Scientist: The target is a lytic transglycosylase from Planctomycetaceae.

Target sequence: MKLIYGSRWFRAKHRMTEVWDEEHAMRAHLEKRPYAVLIEDGYVLRCFLEIDRDYVGVGFLDEHKREFLSYQFQEVEAGRLFLTMANYRKFEGEGDHTIEGTTYYFRMDGGLTIETEDFSTAVVSTKKTQVNVDGNWEGYPEFGNYNSITRVNR

Starting minibinder: EEDLFDRLKRILRRYNRYYYRNDEEFEEGYFLLRKLITRALLDDDFENSPFFKSFLGLFSRFERRR

Co-folded model of the target and the binder:
Amino acid sequence: MKLIYGSRWFRAKHRMTEVWDEEHAMRAHLEKRPYAVLIEDGYVLRCFLEIDRDYVGVGFLDEHKREFLSYQFQEVEAGRLFLTMANYRKFEGEGDHTIEGTTYYFRMDGGLTIETEDFSTAVVSTKKTQVNVDGNWEGYPEFGNYNSITRVNR
Amino acid sequence: EEDLFDRLKRILRRYNRYYYRNDEEFEEGYFLLRKLITRALLDDDFENSPFFKSFLGLFSRFERRR
């Protein structure tokens, strides 16, 4: 897999706002300054990360460069992230036509709110339940090692 | 530090209708909203806050444009 570093991922254009070399990105990581990571697998974009101190976001891209899944992590204590949100999107066709979005809002005590929106009707449904959140915990990534937080299946 | 809900309220006011004017403002507002909601979800009272639905609504509007 290939890593490309930069200042920010610009979703509208599917590219980094500014591409950085590895040394620049490592300094940003160590100094707790914002940076982004694009991960490629062969010729296909797999995912991108947005890292800003205690926040880590991950966006997963399909074959049409559409963000079908995203994660948002919050650092709860030094070196430990908790997955607070997972957002799924359904698309129609091969373009940027979203027909449904589902967001999971996780609490550390196991509380879960699930919000689903049908984009054609703008109807929103909400469900609250309890789940095991042991799998929501992750270590804060070392620079260049993002494998654990970029797992699609959790 | 500044109260988390006061920060979220400012985001709601700032990025309401004005936010949809261009892609750079969208990206900036969307990023800030994700960071703040992510942190707010650690607060035990966030889901019971009178602002909870407003923030989810604003997030949904960002998601629709995305």

All structures and effects on binding here are computed predictions, not measurements.

What does L41E do? In the binder's second helix, L41 rests against target T84, M85 and Y105.

Colleague: Predicted binding is much weaker, and no reliable pose emerges. A charge is probably costly on this largely nonpolar patch.

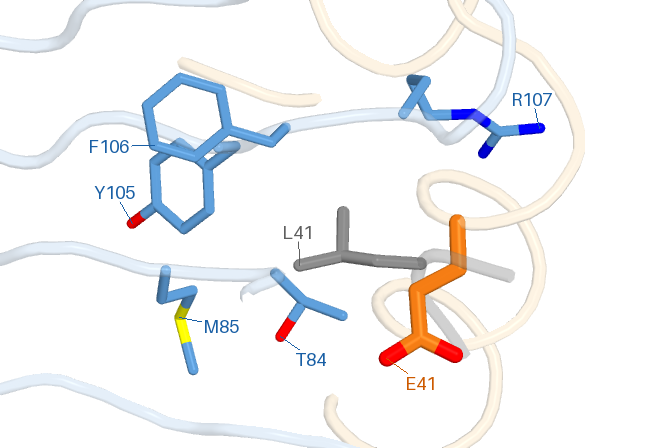
L41E overlaid on the earlier pose near target T84, M85 and Y105, with the old side chain gray, the new one orange and target residues blue. Throughout, dashed lines are the polar contacts of just the one model drawn; the text counts only contacts that most of the models share.

Scientist: On the same helix, T38 touches target Y55, Q74 and T84. What about T38Y?

Colleague: Binding is predicted to weaken. The tyrosine trades target Y55 for V76 and the binder shifts, suggesting the ring is too bulky here.

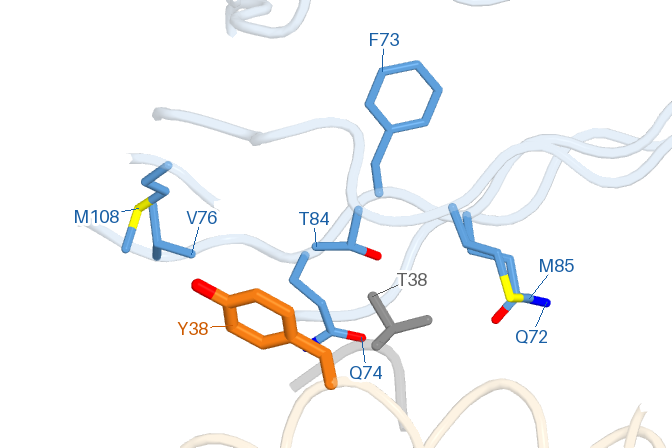
T38Y beside target Q74, V76 and T84.

Scientist: And D23F/Y30A/K35Q? Binder D23 touches target F10 and A12, Y30 meets target R11, and K35 lies against target Y55 while pairing with D52.

Colleague: Predicted binding hardly changes, though the pose moves. F23 grazes target F10, A30 loses contact, and Q35 hydrogen-bonds to target D52. A new salt bridge from binder K9 to target E115 may offset the losses.

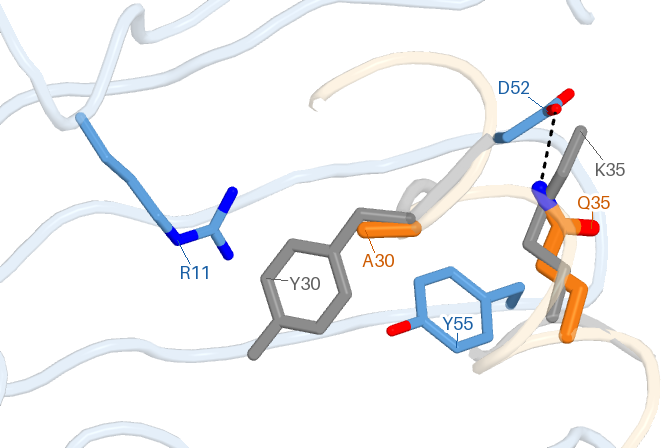
K35Q and Y30A with target R11, D52 and Y55.

Scientist: E27, in the second helix, touches target F10, forms a salt bridge with R11 and hydrogen-bonds to the R11 and A12 backbone. How does E27Q fare?

Colleague: Predicted binding is much stronger, making this the best design so far. Q27 only brushes target R11, and the binder shifts: its K9 and L12 reach target Y105, and K9 pairs with target E115. Releasing the loop may let the first helix settle better.

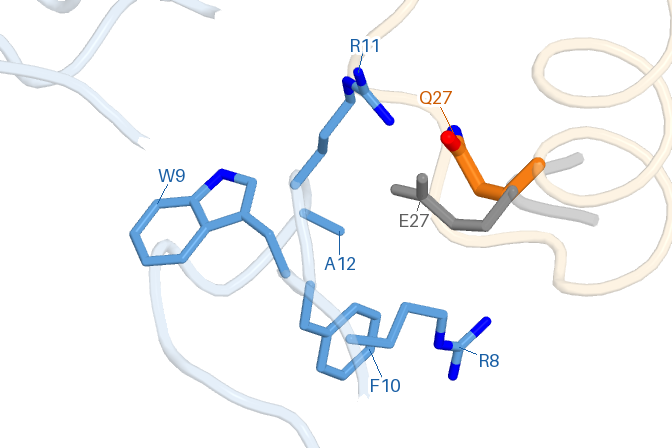
E27Q beside target F10, R11 and A12.

Scientist: Building on that, what about S60R, where the fourth-helix serine has no lasting target contact?

Colleague: Predicted binding stays about level, probably because arginine finds no partner either. Serine stays.

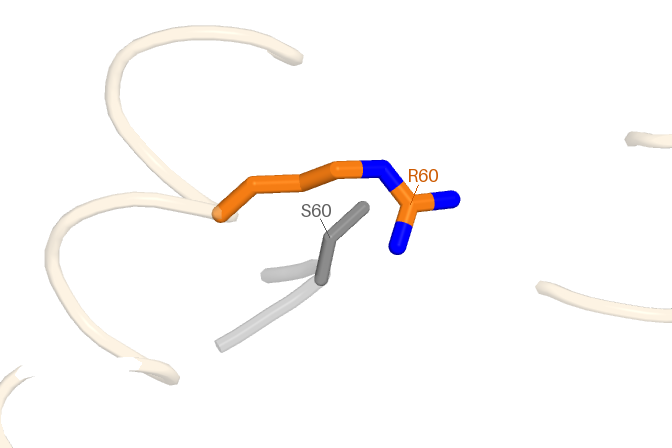
S60R, with the old binder overlaid on the new pose and no target residue nearby.

Scientist: Consider R13F/Y19W/L41A. Binder R13 pairs with target E115 and E117, Y19 contacts target E67, R89, F91 and D96, and L41 meets target T84, M85, Y105 and R107.

Colleague: This variant has far weaker predicted binding and no dependable pose. Lost salt bridges, a larger ring or reduced nonpolar contact could each be responsible.

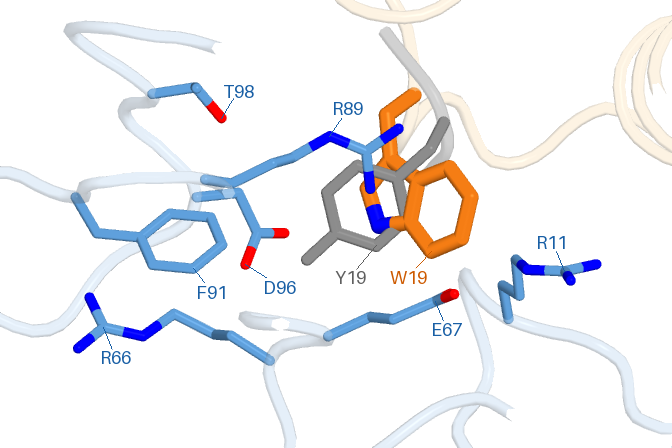
Y19W among target E67, R89, F91 and D96.

Scientist: In the first helix, R17 touches target F119, and its backbone hydrogen-bonds to target T98. What does R17G do?

Colleague: It weakens predicted binding. Glycine scarcely reaches either residue, and its flexibility may also loosen the helix.

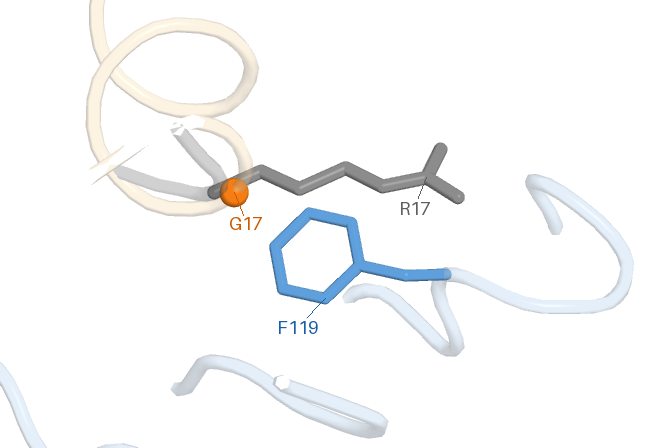
R17G next to target F119.

Scientist: What of Y20R/T38S/E47Y? The binder's loop residue Y20 touches target D96, T38 meets target Q74 and hydrogen-bonds to T84, and E47 has no steady partner.

Colleague: Predicted binding is stronger, and all three carry forward. R20 forms a salt bridge with target D96 and hydrogen-bonds to H14 and the R11 and A12 backbone. S38 keeps the bond to target T84, while Y47 makes no stable contact. The arginine's network is a plausible cause, but it is not isolated.

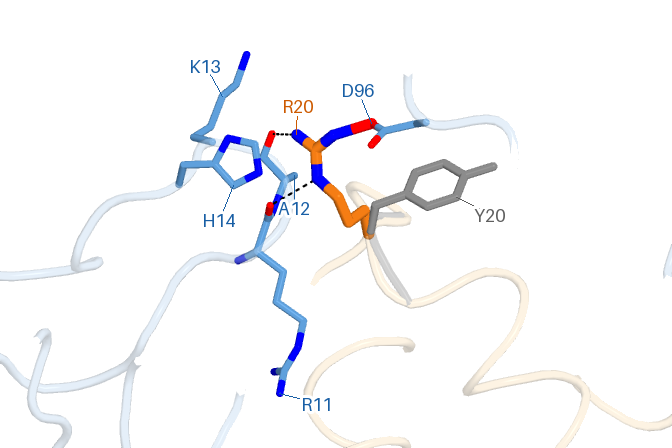
Y20R with target R11, A12, H14 and D96.

Scientist: And K9E/E28Q/S38N? Binder K9 and E28 pair with target E115 and R8 respectively, and S38 sits against target Y55 and T84.

Colleague: Modelled binding is far weaker, with no trustworthy pose. Repulsion between E9 and target E115 is one suspect, alongside a lost charge at 28 and crowding at 38.

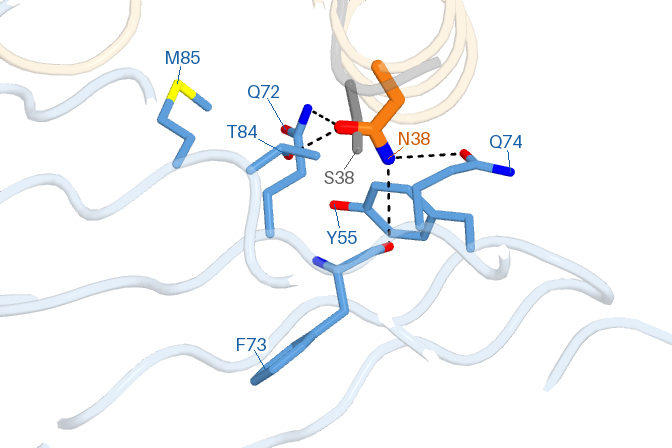
S38N near target Y55, Q74 and T84.

Scientist: E63, in the fourth helix, has no steady target contact. What happens with E63L?

Colleague: Predicted binding strengthens, so this becomes the best design so far. Binder F5, R13 and N16 gain contacts with target T113, E117 and T103 respectively. L63 itself has no partner, so the cause is unclear.

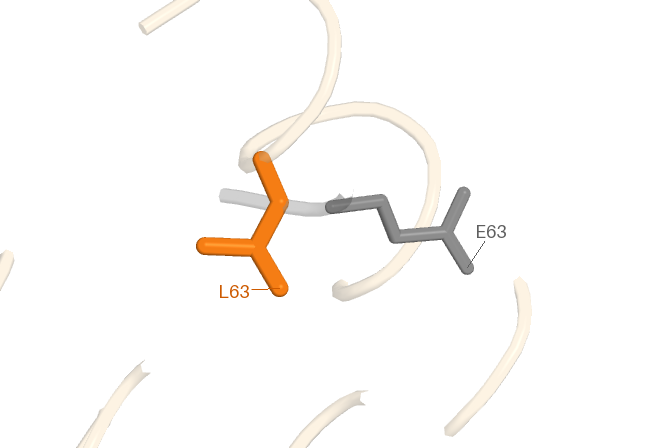
E63L, with no target residue close enough to draw.

Scientist: With L63 in place, what does S60R do? The serine still makes no lasting contact.

Colleague: This time predicted binding is weaker. R60 finds no partner, but binder F5 loses target Y105 and T113. A mutation's effect can apparently depend on its background.

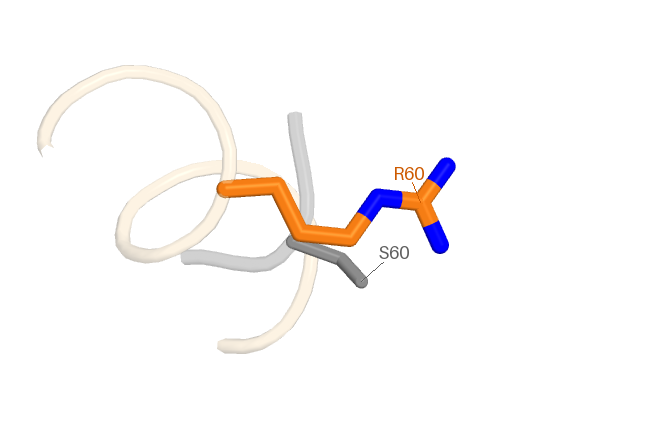
S60R, with no target residue in view.

Scientist: And L56F, at another fourth-helix position without steady target contact?

Colleague: Weaker binding is predicted. F56 stays off the target, and binder F5 again loses its contacts. The larger ring might disturb how the binder's helices fit together.

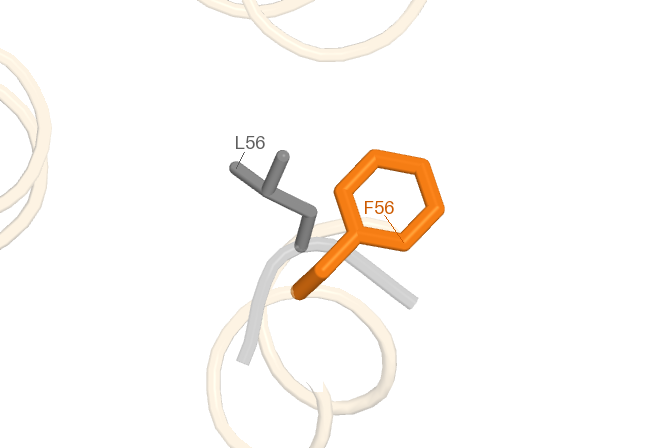
L56F, with no target residue nearby.

Scientist: D6, in the first helix, also lacks a stable partner. Does D6E matter?

Colleague: Predicted binding is essentially unchanged, and D6 stays. The longer acid approaches the like charge of target E115, apparently at little cost.

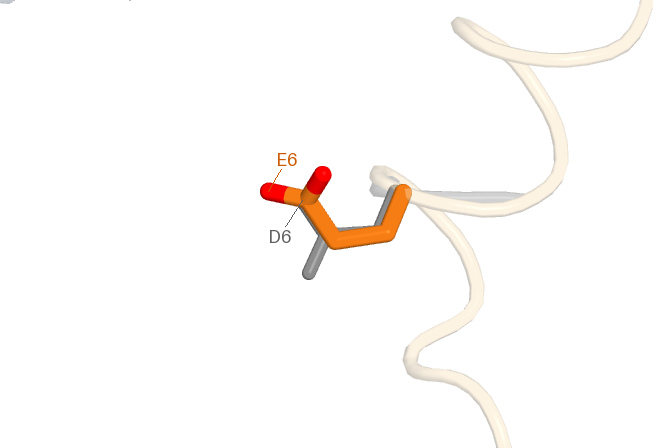
D6E, shown without target residues.

Scientist: The binder's loop residue Y19 lies against target E67 and R89 and hydrogen-bonds to the E67 backbone. What about Y19V?

Colleague: Predicted binding becomes much weaker. Valine touches only target R11, and binder R13 and N16 lose their bonds to target E117 and N87. Tyrosine's reach and hydroxyl probably anchor the loop and steady the adjoining helix.

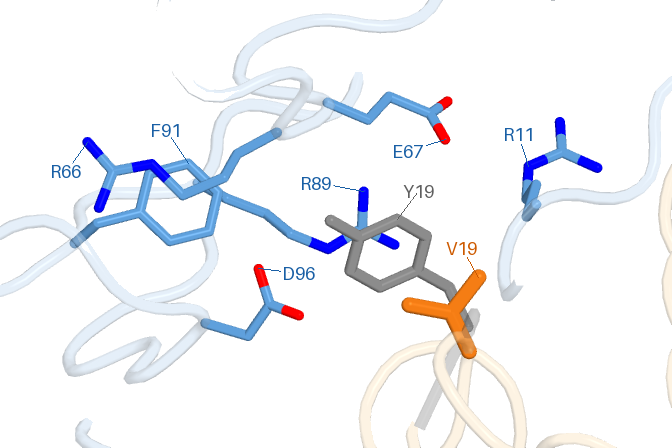
Y19V among target R11, E67 and R89.

Scientist: Binder R17 now pairs with target E117 and touches F119. How does R17M do?

Colleague: Predicted binding is about the same, so arginine remains. Methionine keeps the contact with target F119 without the salt bridge. Given the glycine result, a long side chain seems more important than charge.

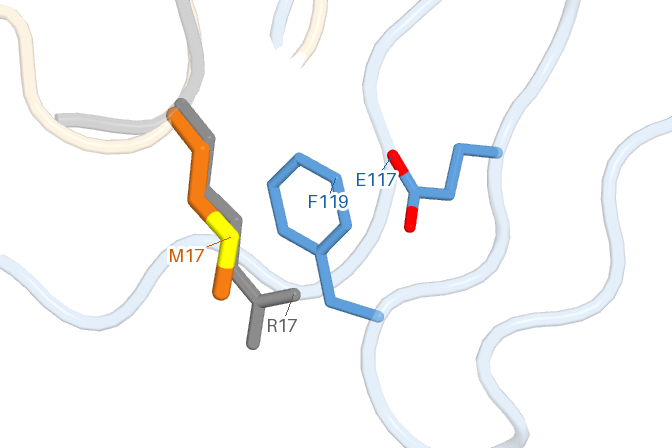
R17M beside target E117 and F119.

Scientist: Take R20E/F52E/R66L. Binder R20 links target D96, H14 and the R11 and A12 backbone, while binder F52 and R66 have no steady partners.

Colleague: Binding is predicted to be far weaker. E20 still hydrogen-bonds to target H14 but puts a negative charge beside D96. That repulsion may hurt, though F52E could also destabilize the binder's fold.

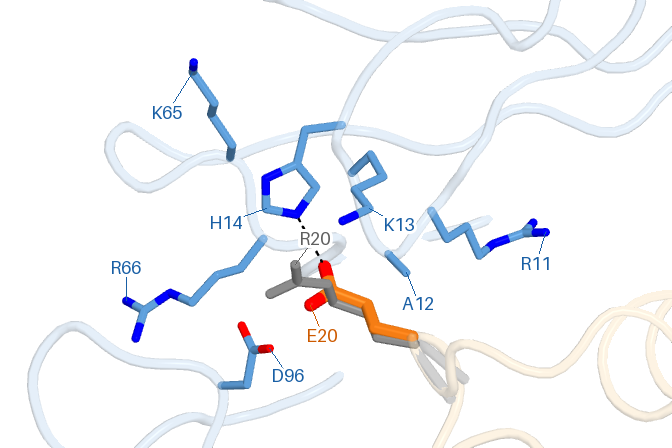
R20E near target R11, H14 and D96.

Scientist: What about F5L/R17M/S38A? Binder F5 touches target Y105 and T113, R17 meets target E117 and F119, and S38 hydrogen-bonds to target T84.

Colleague: The variant comes out with weaker predicted binding. L5 loses contact, M17 loses the salt bridge, and A38 still fits but lacks the hydrogen bond. Since R17M alone changes little, the other two mutations are likelier causes.

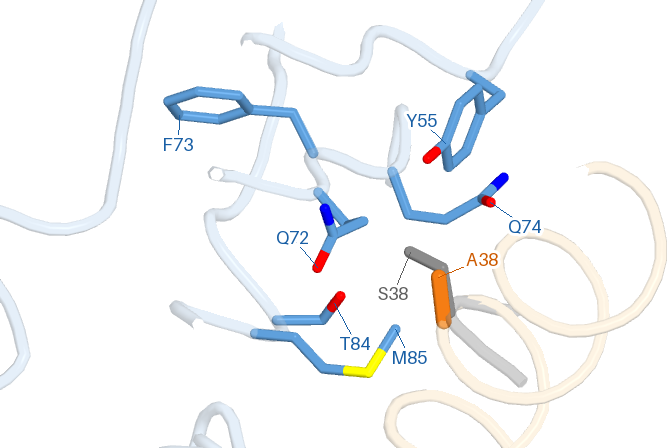
S38A beside target Y55 and T84.

Scientist: And L12W/R20Y/L41I? Binder L12 touches target Y105, R20 holds target D96 and the loop around H14, and L41 covers target T84, M85 and Y105.

Colleague: Predicted binding weakens sharply. W12 meets target M85, N87 and T103 instead, Y20 merely rests on target D96, and I41 loses target M85. Losing the arginine's network probably contributes, but the effects cannot be separated.

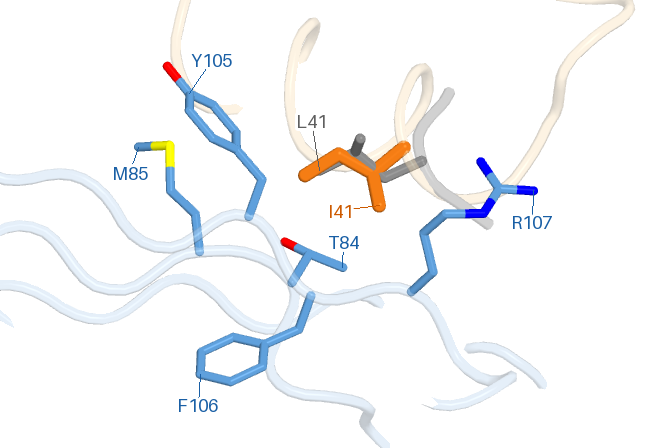
L41I with target T84, M85, Y105 and R107.

Scientist: How about R20A/Q27E/R34W? Binder R20 has that same network, Q27 grazes target R8 and R11, and R34 pairs with target E50 while touching Y55 and Q72.

Colleague: Predicted binding is weaker. A20 touches only target D96, E27 regains its bonds to the target's R11 and A12 backbone, and W34 swaps the salt bridge for contact with target M85. The gains apparently fail to make up for the two arginines, or E27 may itself be unfavorable.

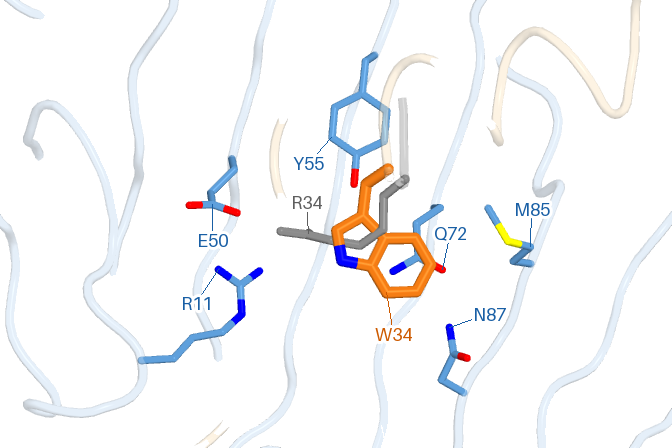
R34W among target E50, Y55, Q72 and M85.

Scientist: Which design is best overall?

Colleague: The one carrying Y20R/E27Q/T38S/E47Y/E63L. It has a confidently modelled interface and much stronger predicted binding than the start.

Final sequence: EEDLFDRLKRILRRYNRYYRRNDEEFQEGYFLLRKLISRALLDDDFYNSPFFKSFLGLFSRFLRRR

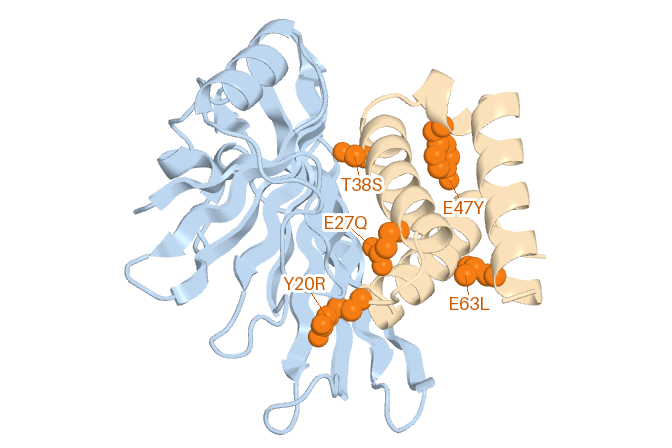
The final complex, with the target pale blue, the binder pale orange and side chains that differ from the start as orange spheres.

Scientist: What does this target want from a binder?

Colleague: The predictions favor nonpolar side chains over the target's strands: binder F5, L12 and L41 around target Y105, with L41 also covering target T84 and M85. Binder position 38 seems to suit a small side chain whose hydroxyl can reach target T84. In the binder's loop, the favored residues are tyrosine at 19, against target E67 and R89, and arginine at 20, linking target D96 to the loop around H14.

Positive binder residues K9, R13, R34 and K35 complement target E115, E117, E50 and D52, although these, like binder positions 5, 12 and 20, change only in combined variants, and K35 appears replaceable. A long side chain at 17 and glutamine over glutamate at 27 are also favored, as is leucine at 63, for unclear reasons.

The predictions argue against an acid at binder position 41, and more tentatively at 9 or 20, as well as a bulky ring at 38, valine at 19 and glycine at 17.